Minibinder variants against an SbsA Ig-like domain-containing protein

The target was the SbsA Ig-like domain-containing protein from Phenylobacterium sp.

Target sequence: MRPGGLAVVAALAMAAPAQAAQAQDQIAPTDAPKVIGTFPPSGSLVPAGIGQIQVTYDRPMMDKSWSFTTGGEQQFPEVDGGPVISDDHRTFSLAVKLQPNSTYVVWMNSGHYQNFKDEQGRSATPYRLTFKTSE

Starting binder: FRLPRRTRERLMRELRRLQREFERARSAEERRRIRERVIRAMREAGFPAEQYEELLEAGVEDNPDQFDQALDIIIYQLRHQ

This is the structural model for those sequences.
């Protein structure tokens, strides 16, 4: 007795869920890229003068695709060059000039400006960087 | 750097006009020409345009809202001098 084909056909139809299972196994709770670190660290105090802002993402990101925005409230730093992406495509650096005794706010993605994207085109979770400068 | 107030006001008005033209542009070639006009306007005013060239490159080929953001940053800098 050989019920040929029926069990094999059902097994082939079950192969489609494997792609969904792979996505679940790889990533913790969000599908979007997220910031895992910045320089300056958010909430920190750093010297004034010539410096840089760096944002590091949890995955390789698309080059020449970014959204640095003012957030509409506090001081945004004077730009002194860049942005530049690192060789591993995870870190963006923006050269800046920082005034003393200042509070800075920089958003990486905000509102409809969502151009920090991974290499699959997924927009990163918005991130608010704030820091202060000493005298 | 600091620019005189009248220079800042003239540059901001010109950049806003160019921003609107960029939003209406229908090709990358038109967007490149507008980017060149932005950079020229900045240089003629004494603004350090070369420091913003990478920000202004984004949006020329694709995703033109990135160019709008670059102009917003420059206009913010001018307003808060």
């Amino acid at each position: 007795m050989r019920p040929g084909g029926l069990a094999v056909v059902a097994a082939l139809a079950m192969a489609a869920p494997a792609q969904a299972a792979q996505a679940q196994d790889q990533i913790a709770p969000t599908d979007a890229p997220k910031v895992i670190g910045t320089f300056p660290p958010s909430g920190s105090l750093v010297p004034a003068g010539i410096g840089q802002i760096q944002v590091t993402y949890d995955r390789p990101m698309m080059d020449k695709s970014w959204s640095f925005t003012t957030g509409g409230e506090q001081q945004f730093p004077e730009v002194d060059g860049g942005p530049v992406i690192s060789d591993d495509h995870r870190t963006f650096s923006l050269a800046v000039k920082l005034q003393p005794n200042s509070t800075y706010v920089v958003w990486m993605n905000s509102g409809h400006y969502q151009n920090f994207k991974d290499e699959q085109g997924r927009s990163a979770t918005p991130y608010r960087l704030t820091f202060k400068t000493s005298e | 750097f600091r620019l005189p107030r009248r220079t800042r006001e003239r540059l901001m008005r010109e950049l806003r006009r160019l921003q609107r033209e960029f939003e209406r542009a229908r090709s990358a070639e038109e967007r490149r020409r507008i980017r060149e006009r932005v950079i020229r306007a900045m240089r003629e005013a004494g603004f350090p345009a070369e420091q913003y060239e990478e920000l202004l490159e984004a949006g020329v080929e694709d995703n033109p809202d990135q160019f709008d953001q670059a102009l917003d940053i420059i206009i913010y800098q001018l307003r808060h001098q």

Every structure and outcome here was a computed prediction, not a laboratory measurement.

1. N63S shortened a binder loop residue, Asn63, that only grazed the target's Asn115 and Lys117. The variant came out at about parity in predicted affinity, and the starting design remained the reference. Ser63 still brushed Asn115, while a few contacts elsewhere dropped out, including the hydrogen bond from the binder's Gln51 to the target's Asp80. Exchanging small polar residues at such a marginal contact probably mattered little.

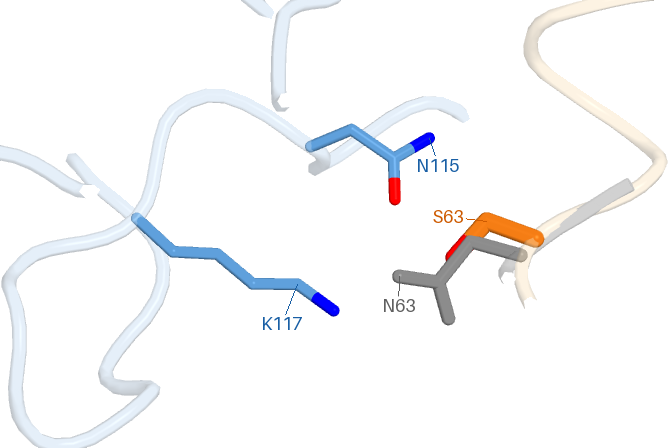
N63S near target Asn115 and Lys117, with the old side chain in gray, the new one in orange and target residues in blue. These views use one predicted model apiece and draw its polar contacts as dashes; the text goes by what most predictions agree on, which may be fewer bonds.

2. Q69W replaced Gln69 in binder helix 4, which hydrogen-bonded to the target's Ser67 and packed against Ser67, Thr69 and Tyr113. I'd call it a clear loser for predicted binding, by a large margin, and it was dropped. Trp69 lay against target Trp66, Ser67, Phe68 and Tyr113 and bonded to the Phe68 backbone. However, the binder's Gln51 and Tyr52 lost their hydrogen bonds to the target backbone at Gly81 and Val79. The large ring may have fitted only by shifting helix 3 away from that strand.

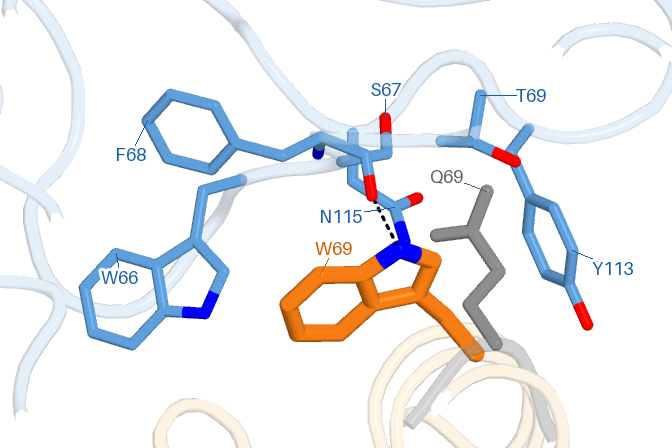
Q69W with target Trp66, Ser67, Phe68, Thr69, Tyr113 and Asn115.

3. I73W enlarged Ile73 in binder helix 4, which rested on the target's Phe68 and Phe76. Following this substitution, the binder was predicted to bind far less tightly, so Ile73 stayed. The variant could not be placed on the target with confidence, leaving no new contacts to interpret. Tryptophan may simply have been too large for a site that suited a compact hydrophobic side chain.

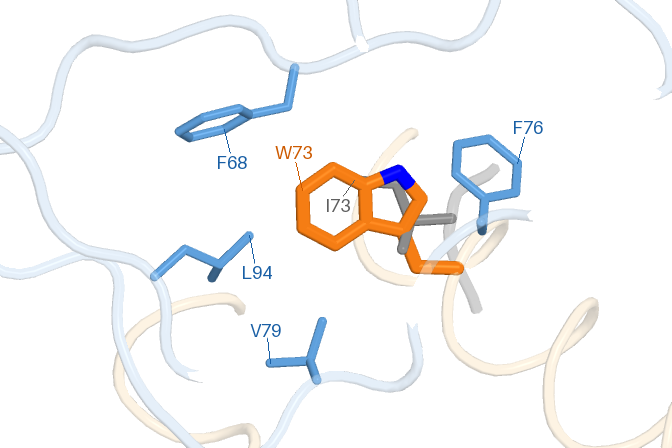
I73W with target Phe68, Phe76, Val79 and Leu94.

4. Y52S + L55W changed two residues in binder helix 3. Tyr52 packed on the target's Val79 and hydrogen-bonded to its backbone, and Leu55 touched Val79 and Pro83. The computed effect on binding was strongly unfavorable, and neither substitution was kept. Ser52 made no lasting contact, whereas Trp55 spread across target Trp66, Phe68, Val79, Pro83 and Leu94. The binder's Ile73 also came off Phe68. Loss of the tyrosine, crowding by the tryptophan, or both could have been responsible.

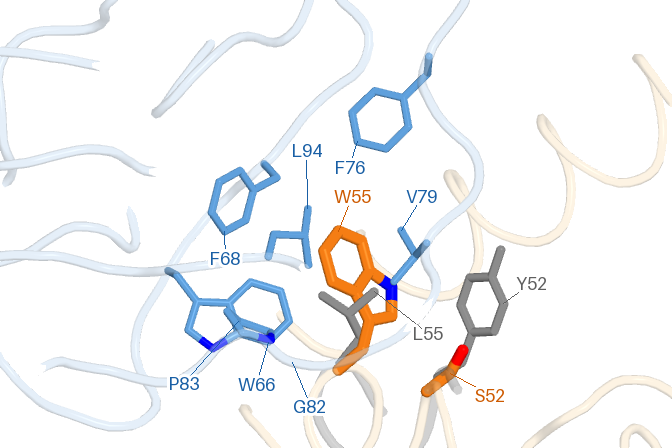
Y52S + L55W with target Trp66, Phe68, Phe76, Val79, Pro83 and Leu94.

5. E54W replaced Glu54 in binder helix 3, which formed a salt bridge with the target's Lys64 and packed on Gly82. With this substitution, the predictions indicated, the binder might well bind far less avidly, and the reference stood. No reliable bound arrangement emerged, so contacts could not explain the result. One possibility was that a rigid, bulky ring fitted poorly where a flexible side chain had lain close to the target backbone.

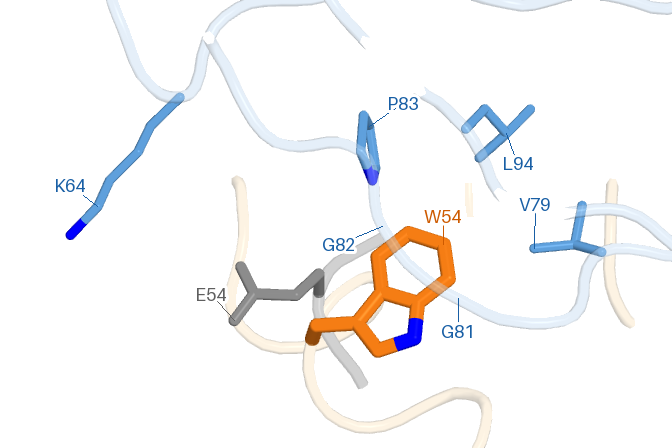
E54W with target Lys64, Val79, Gly81, Gly82 and Pro83.

6. Y52M + D65E altered the binder's Tyr52, on target Val79, and Asp65 in helix 4, which packed on the target's Tyr113 and hydrogen-bonded to Asn115. Modeling suggested that the binder lost affinity, and the pair was discarded. Met52 kept the packing on Val79 but not the backbone hydrogen bond, and Glu65 only skimmed target His112 and Tyr113. The salt bridge to target Lys64 passed from the binder's Glu54 to Glu57. Methionine lacks tyrosine's hydroxyl, and glutamate may have been too long for its site, but their effects could not be separated.

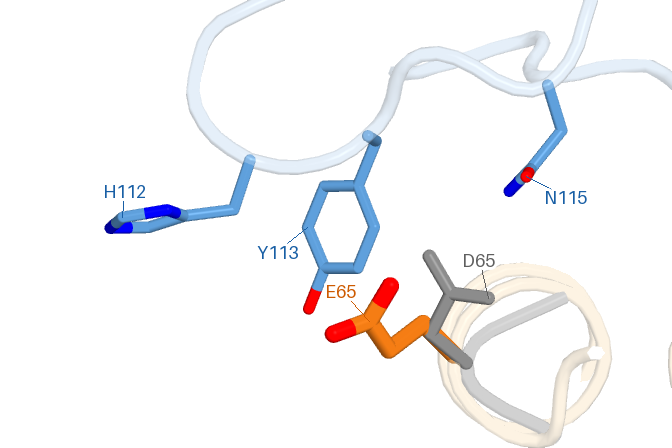
D65E with target His112, Tyr113 and Asn115.

7. I73N put a polar amide in place of the binder's Ile73, which packed on target Phe68 and Phe76. The variant showed a loss of predicted affinity and was not carried forward. Asn73 hydrogen-bonded to the Phe68 backbone but gave up the packing, and the binder's Tyr76 lost its bond to the backbone of target Phe76. The new hydrogen bond apparently did not make up for the hydrophobic contact. Together with I73W, this suggested that both size and nonpolar character mattered here.

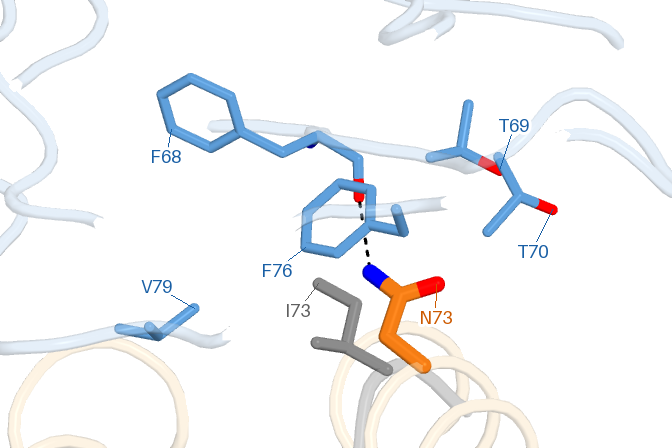
I73N with target Phe68, Thr69, Thr70, Phe76 and Val79.

8. I34V + D65N trimmed Ile34 in binder helix 2, which had no persistent contact with the target, and neutralized Asp65, which touched target Tyr113 and Asn115. I'd call the pair a winner for predicted binding, and it became the reference. Asn65 kept those contacts and added a hydrogen bond to the backbone of target His112, while the binder's Asn63 gained one to Asn115. Asparagine has aspartate's reach but can also donate hydrogen bonds, which plausibly suited this loop. Val34 stayed off the interface, although a contribution through the binder's fold could not be excluded.

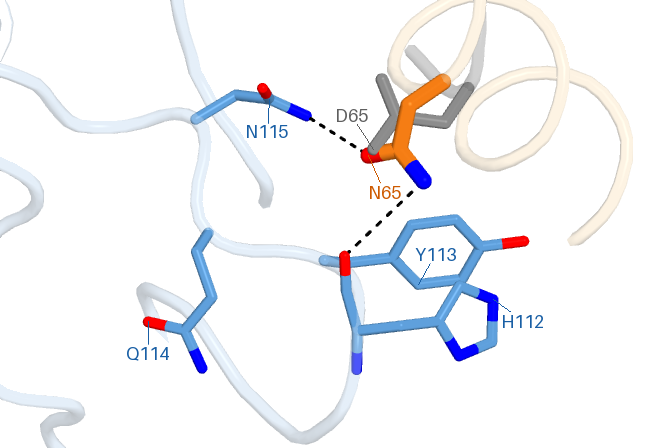
D65N with target His112, Tyr113, Gln114 and Asn115.

9. Q66H replaced Gln66 in binder helix 4. In the reference it hydrogen-bonded to the target's Ser65 and to the backbone of Lys64 and Trp66, and it packed on Asn115. Following the substitution, the binder was expected to bind much less tightly, and Gln66 was retained. His66 packed on Ser65, Trp66 and Asn115 and kept the Trp66 backbone bond, but lost the bonds to Lys64 and Ser65. The salt bridge from binder Glu54 also disappeared. A stiff ring probably followed this loop less well than a flexible amide.

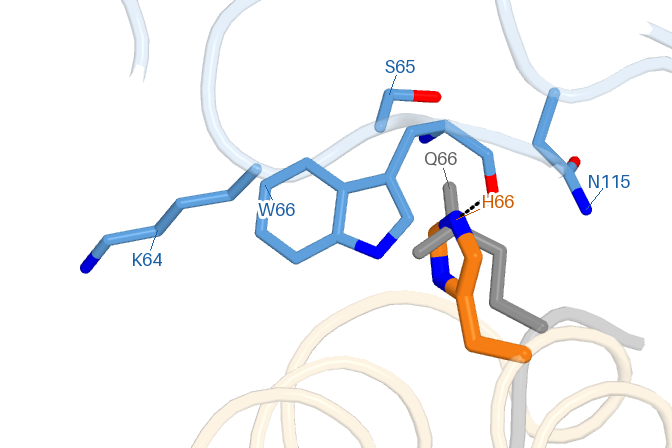
Q66H with target Lys64, Ser65, Trp66 and Asn115.

10. D72R reversed the charge of Asp72 in binder helix 4, which hydrogen-bonded to the target's Tyr113 in the reference. The predicted effect on binding was highly unfavorable, and the variant was set aside. Its position on the target was too uncertain to assign contacts. A short carboxylate readily accepts a hydrogen bond from a tyrosine hydroxyl, and the long, positive arginine was presumably a poor stand-in.

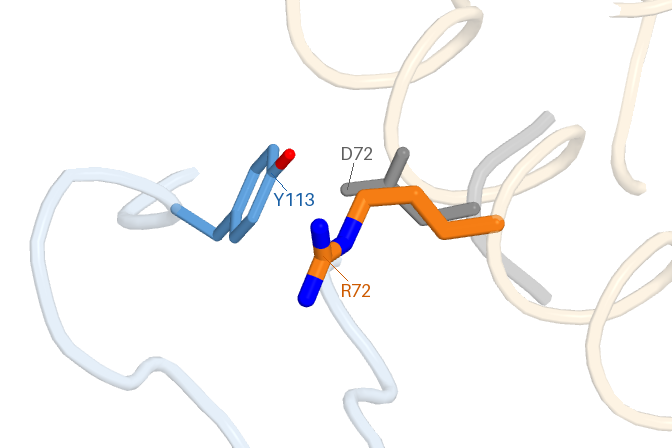
D72R with target Tyr113.

11. Q51D + Y76M changed Gln51 in binder helix 3, which packed on target Asp80 and made a backbone-to-backbone hydrogen bond with Gly81. It also changed Tyr76 in helix 4, which lay on target Thr70, Gln75 and Phe76 and bonded to the backbone of Gln74 and Phe76. With both in place, the modeled binder might well bind less avidly, so neither was kept. Asp51 preserved the Gly81 bond but brought a negative charge close to Asp80, and Met76 touched only Thr70. Charge repulsion and loss of the tyrosine's contacts were both plausible causes.

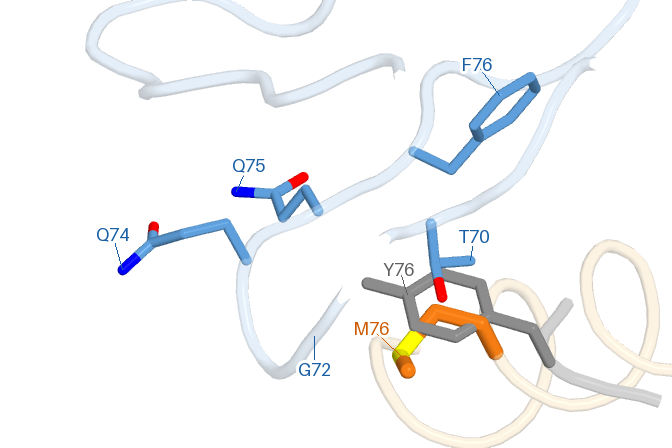
Y76M with target Thr70, Gly72, Gln74, Gln75 and Phe76.

12. L55I swapped the binder's Leu55, which packed on target Val79 and Pro83, for its isomer. Modeling suggested that the binder lost affinity, and the reference was unchanged. Ile55 still touched Pro83 but no longer reached Val79. Isoleucine branches closer to the backbone, so shape probably mattered here as well as hydrophobicity.

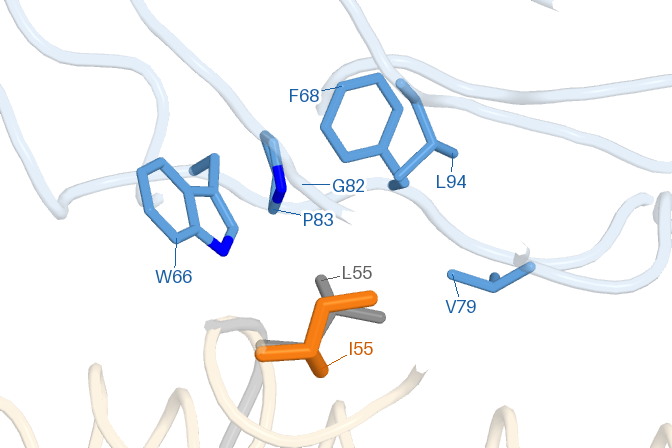
L55I with target Trp66, Phe68, Val79, Pro83 and Leu94.

13. I73W was tried again, now on the reference carrying I34V + D65N, where the binder's Ile73 packed on target Phe76. The variant showed a large loss of predicted affinity and was dropped. This time Trp73 could be placed, touching target Phe68, Phe76, Pro77, Val79 and Leu94 and bonding to the Pro77 backbone. Around it, binder Leu55 left Val79, Asp72 lost its bond to Tyr113, and Tyr76 left Thr70. The ring seemed to gain its contacts by displacing its neighbors.

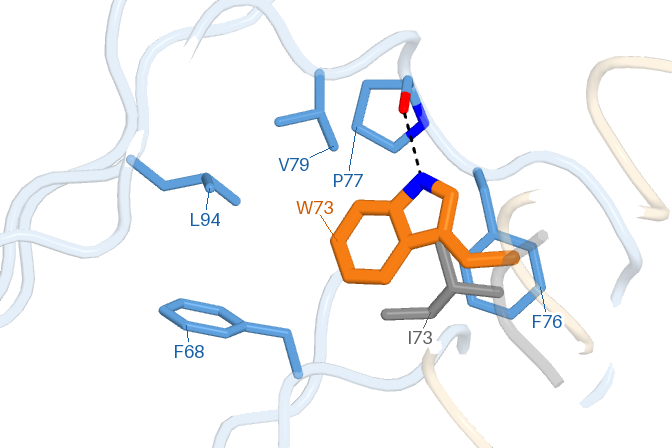
I73W with target Phe68, Phe76, Pro77, Val79 and Leu94.

14. E54K reversed the charge of the binder's Glu54, which paired with target Lys64 and packed on Gly82. I'd call it roughly neutral for predicted binding, and the reference kept Glu54. Lys54 made no salt bridge but packed on target Gly82 and Pro83. The salt bridge therefore looked dispensable, or was offset by the new packing, and the earlier E54W result more likely reflected bulk than loss of charge.

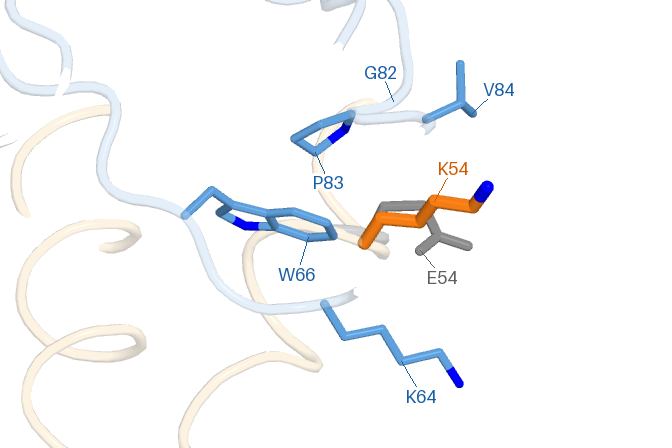
E54K with target Lys64, Trp66, Gly82 and Pro83.

15. D68H replaced Asp68 in binder helix 4, which made only glancing contact with the target's Tyr113. Following this substitution, the binder was predicted to bind more tightly, and the variant became the reference. His68 hydrogen-bonded to Tyr113, with no other contact changes. Histidine reaches slightly farther than aspartate and can donate or accept a hydrogen bond, which probably let it engage the tyrosine without disturbing its neighbors.

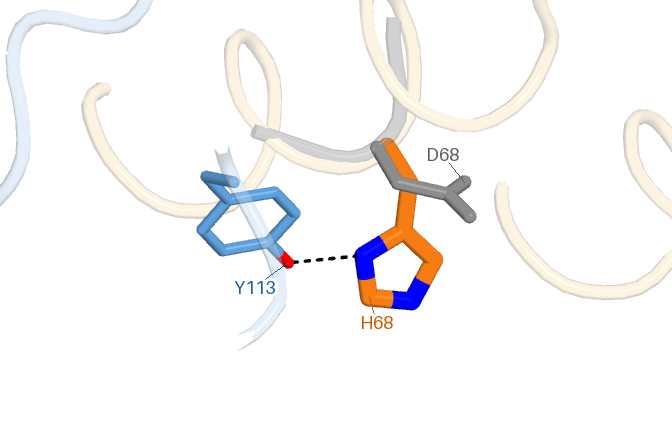
D68H with target Tyr113.

16. R16E + Q66H changed Arg16 in binder helix 1, which had no regular target contact, and Gln66, which here packed on target Ser65 and Asn115 and bonded to the Trp66 backbone. The computed effect on binding was unfavorable, and the pair was rejected. Glu16 remained off the interface. His66 kept the glutamine's contacts and added packing on Trp66, so the contacts did not explain the loss. The earlier Q66H result made histidine the likelier cause, though R16E was never tested alone.

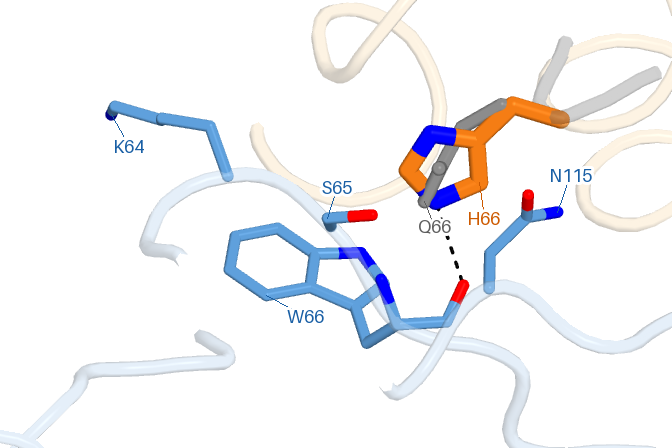
Q66H with target Lys64, Ser65, Trp66 and Asn115.

The best design overall was variant 15, carrying I34V + D65N + D68H. Its interface was modeled with confidence, and its predicted binding was far better than that of the starting design.

Final binder: FRLPRRTRERLMRELRRLQREFERARSAEERRRVRERVIRAMREAGFPAEQYEELLEAGVEDNPNQFHQALDIIIYQLRHQ

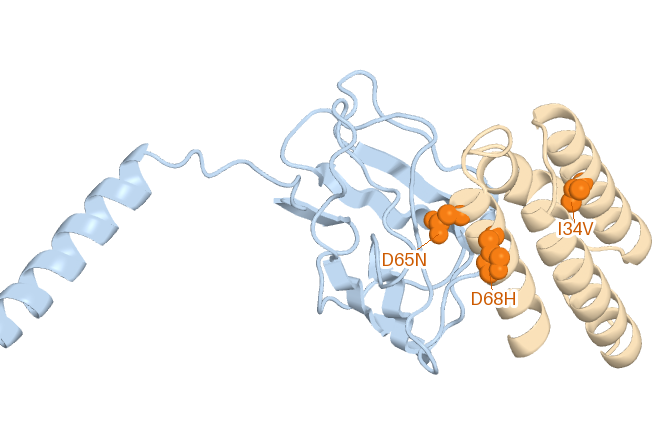
The final complex, with the target in pale blue, the binder in pale orange and the side chains that differ from the start as orange spheres.

The predictions favored an interface carried by binder helices 3 and 4, with moderately sized hydrophobic residues at its center. Leu55 suited the target's Trp66, Val79 and Pro83, and Ile73 suited Phe76. Tyr52 and Tyr76 combined packing with hydrogen bonds to the target backbone and looked worth keeping, although each was replaced only alongside another substitution.

Around the target's His112, Tyr113 and Asn115, the predictions favored polar side chains of suitable reach: histidine at binder position 68, aspartate at 72 and, with less certainty, asparagine at 65. Glutamine was preferred over the rings tried at 66 and 69, along the target loop from Ser65 to Thr69. Position 54 tolerated a flexible side chain of either charge, and position 63 tolerated serine.

The predictions argued against tryptophan at binder positions 54, 69 and 73, isoleucine at 55, asparagine at 73 and arginine at 72. Paired substitutions also cast doubt on tryptophan at 55, glutamate at 65 and an acid at 51 beside the target's Asp80. Extra contacts from a bulky side chain did not help predicted binding when neighboring residues lost theirs.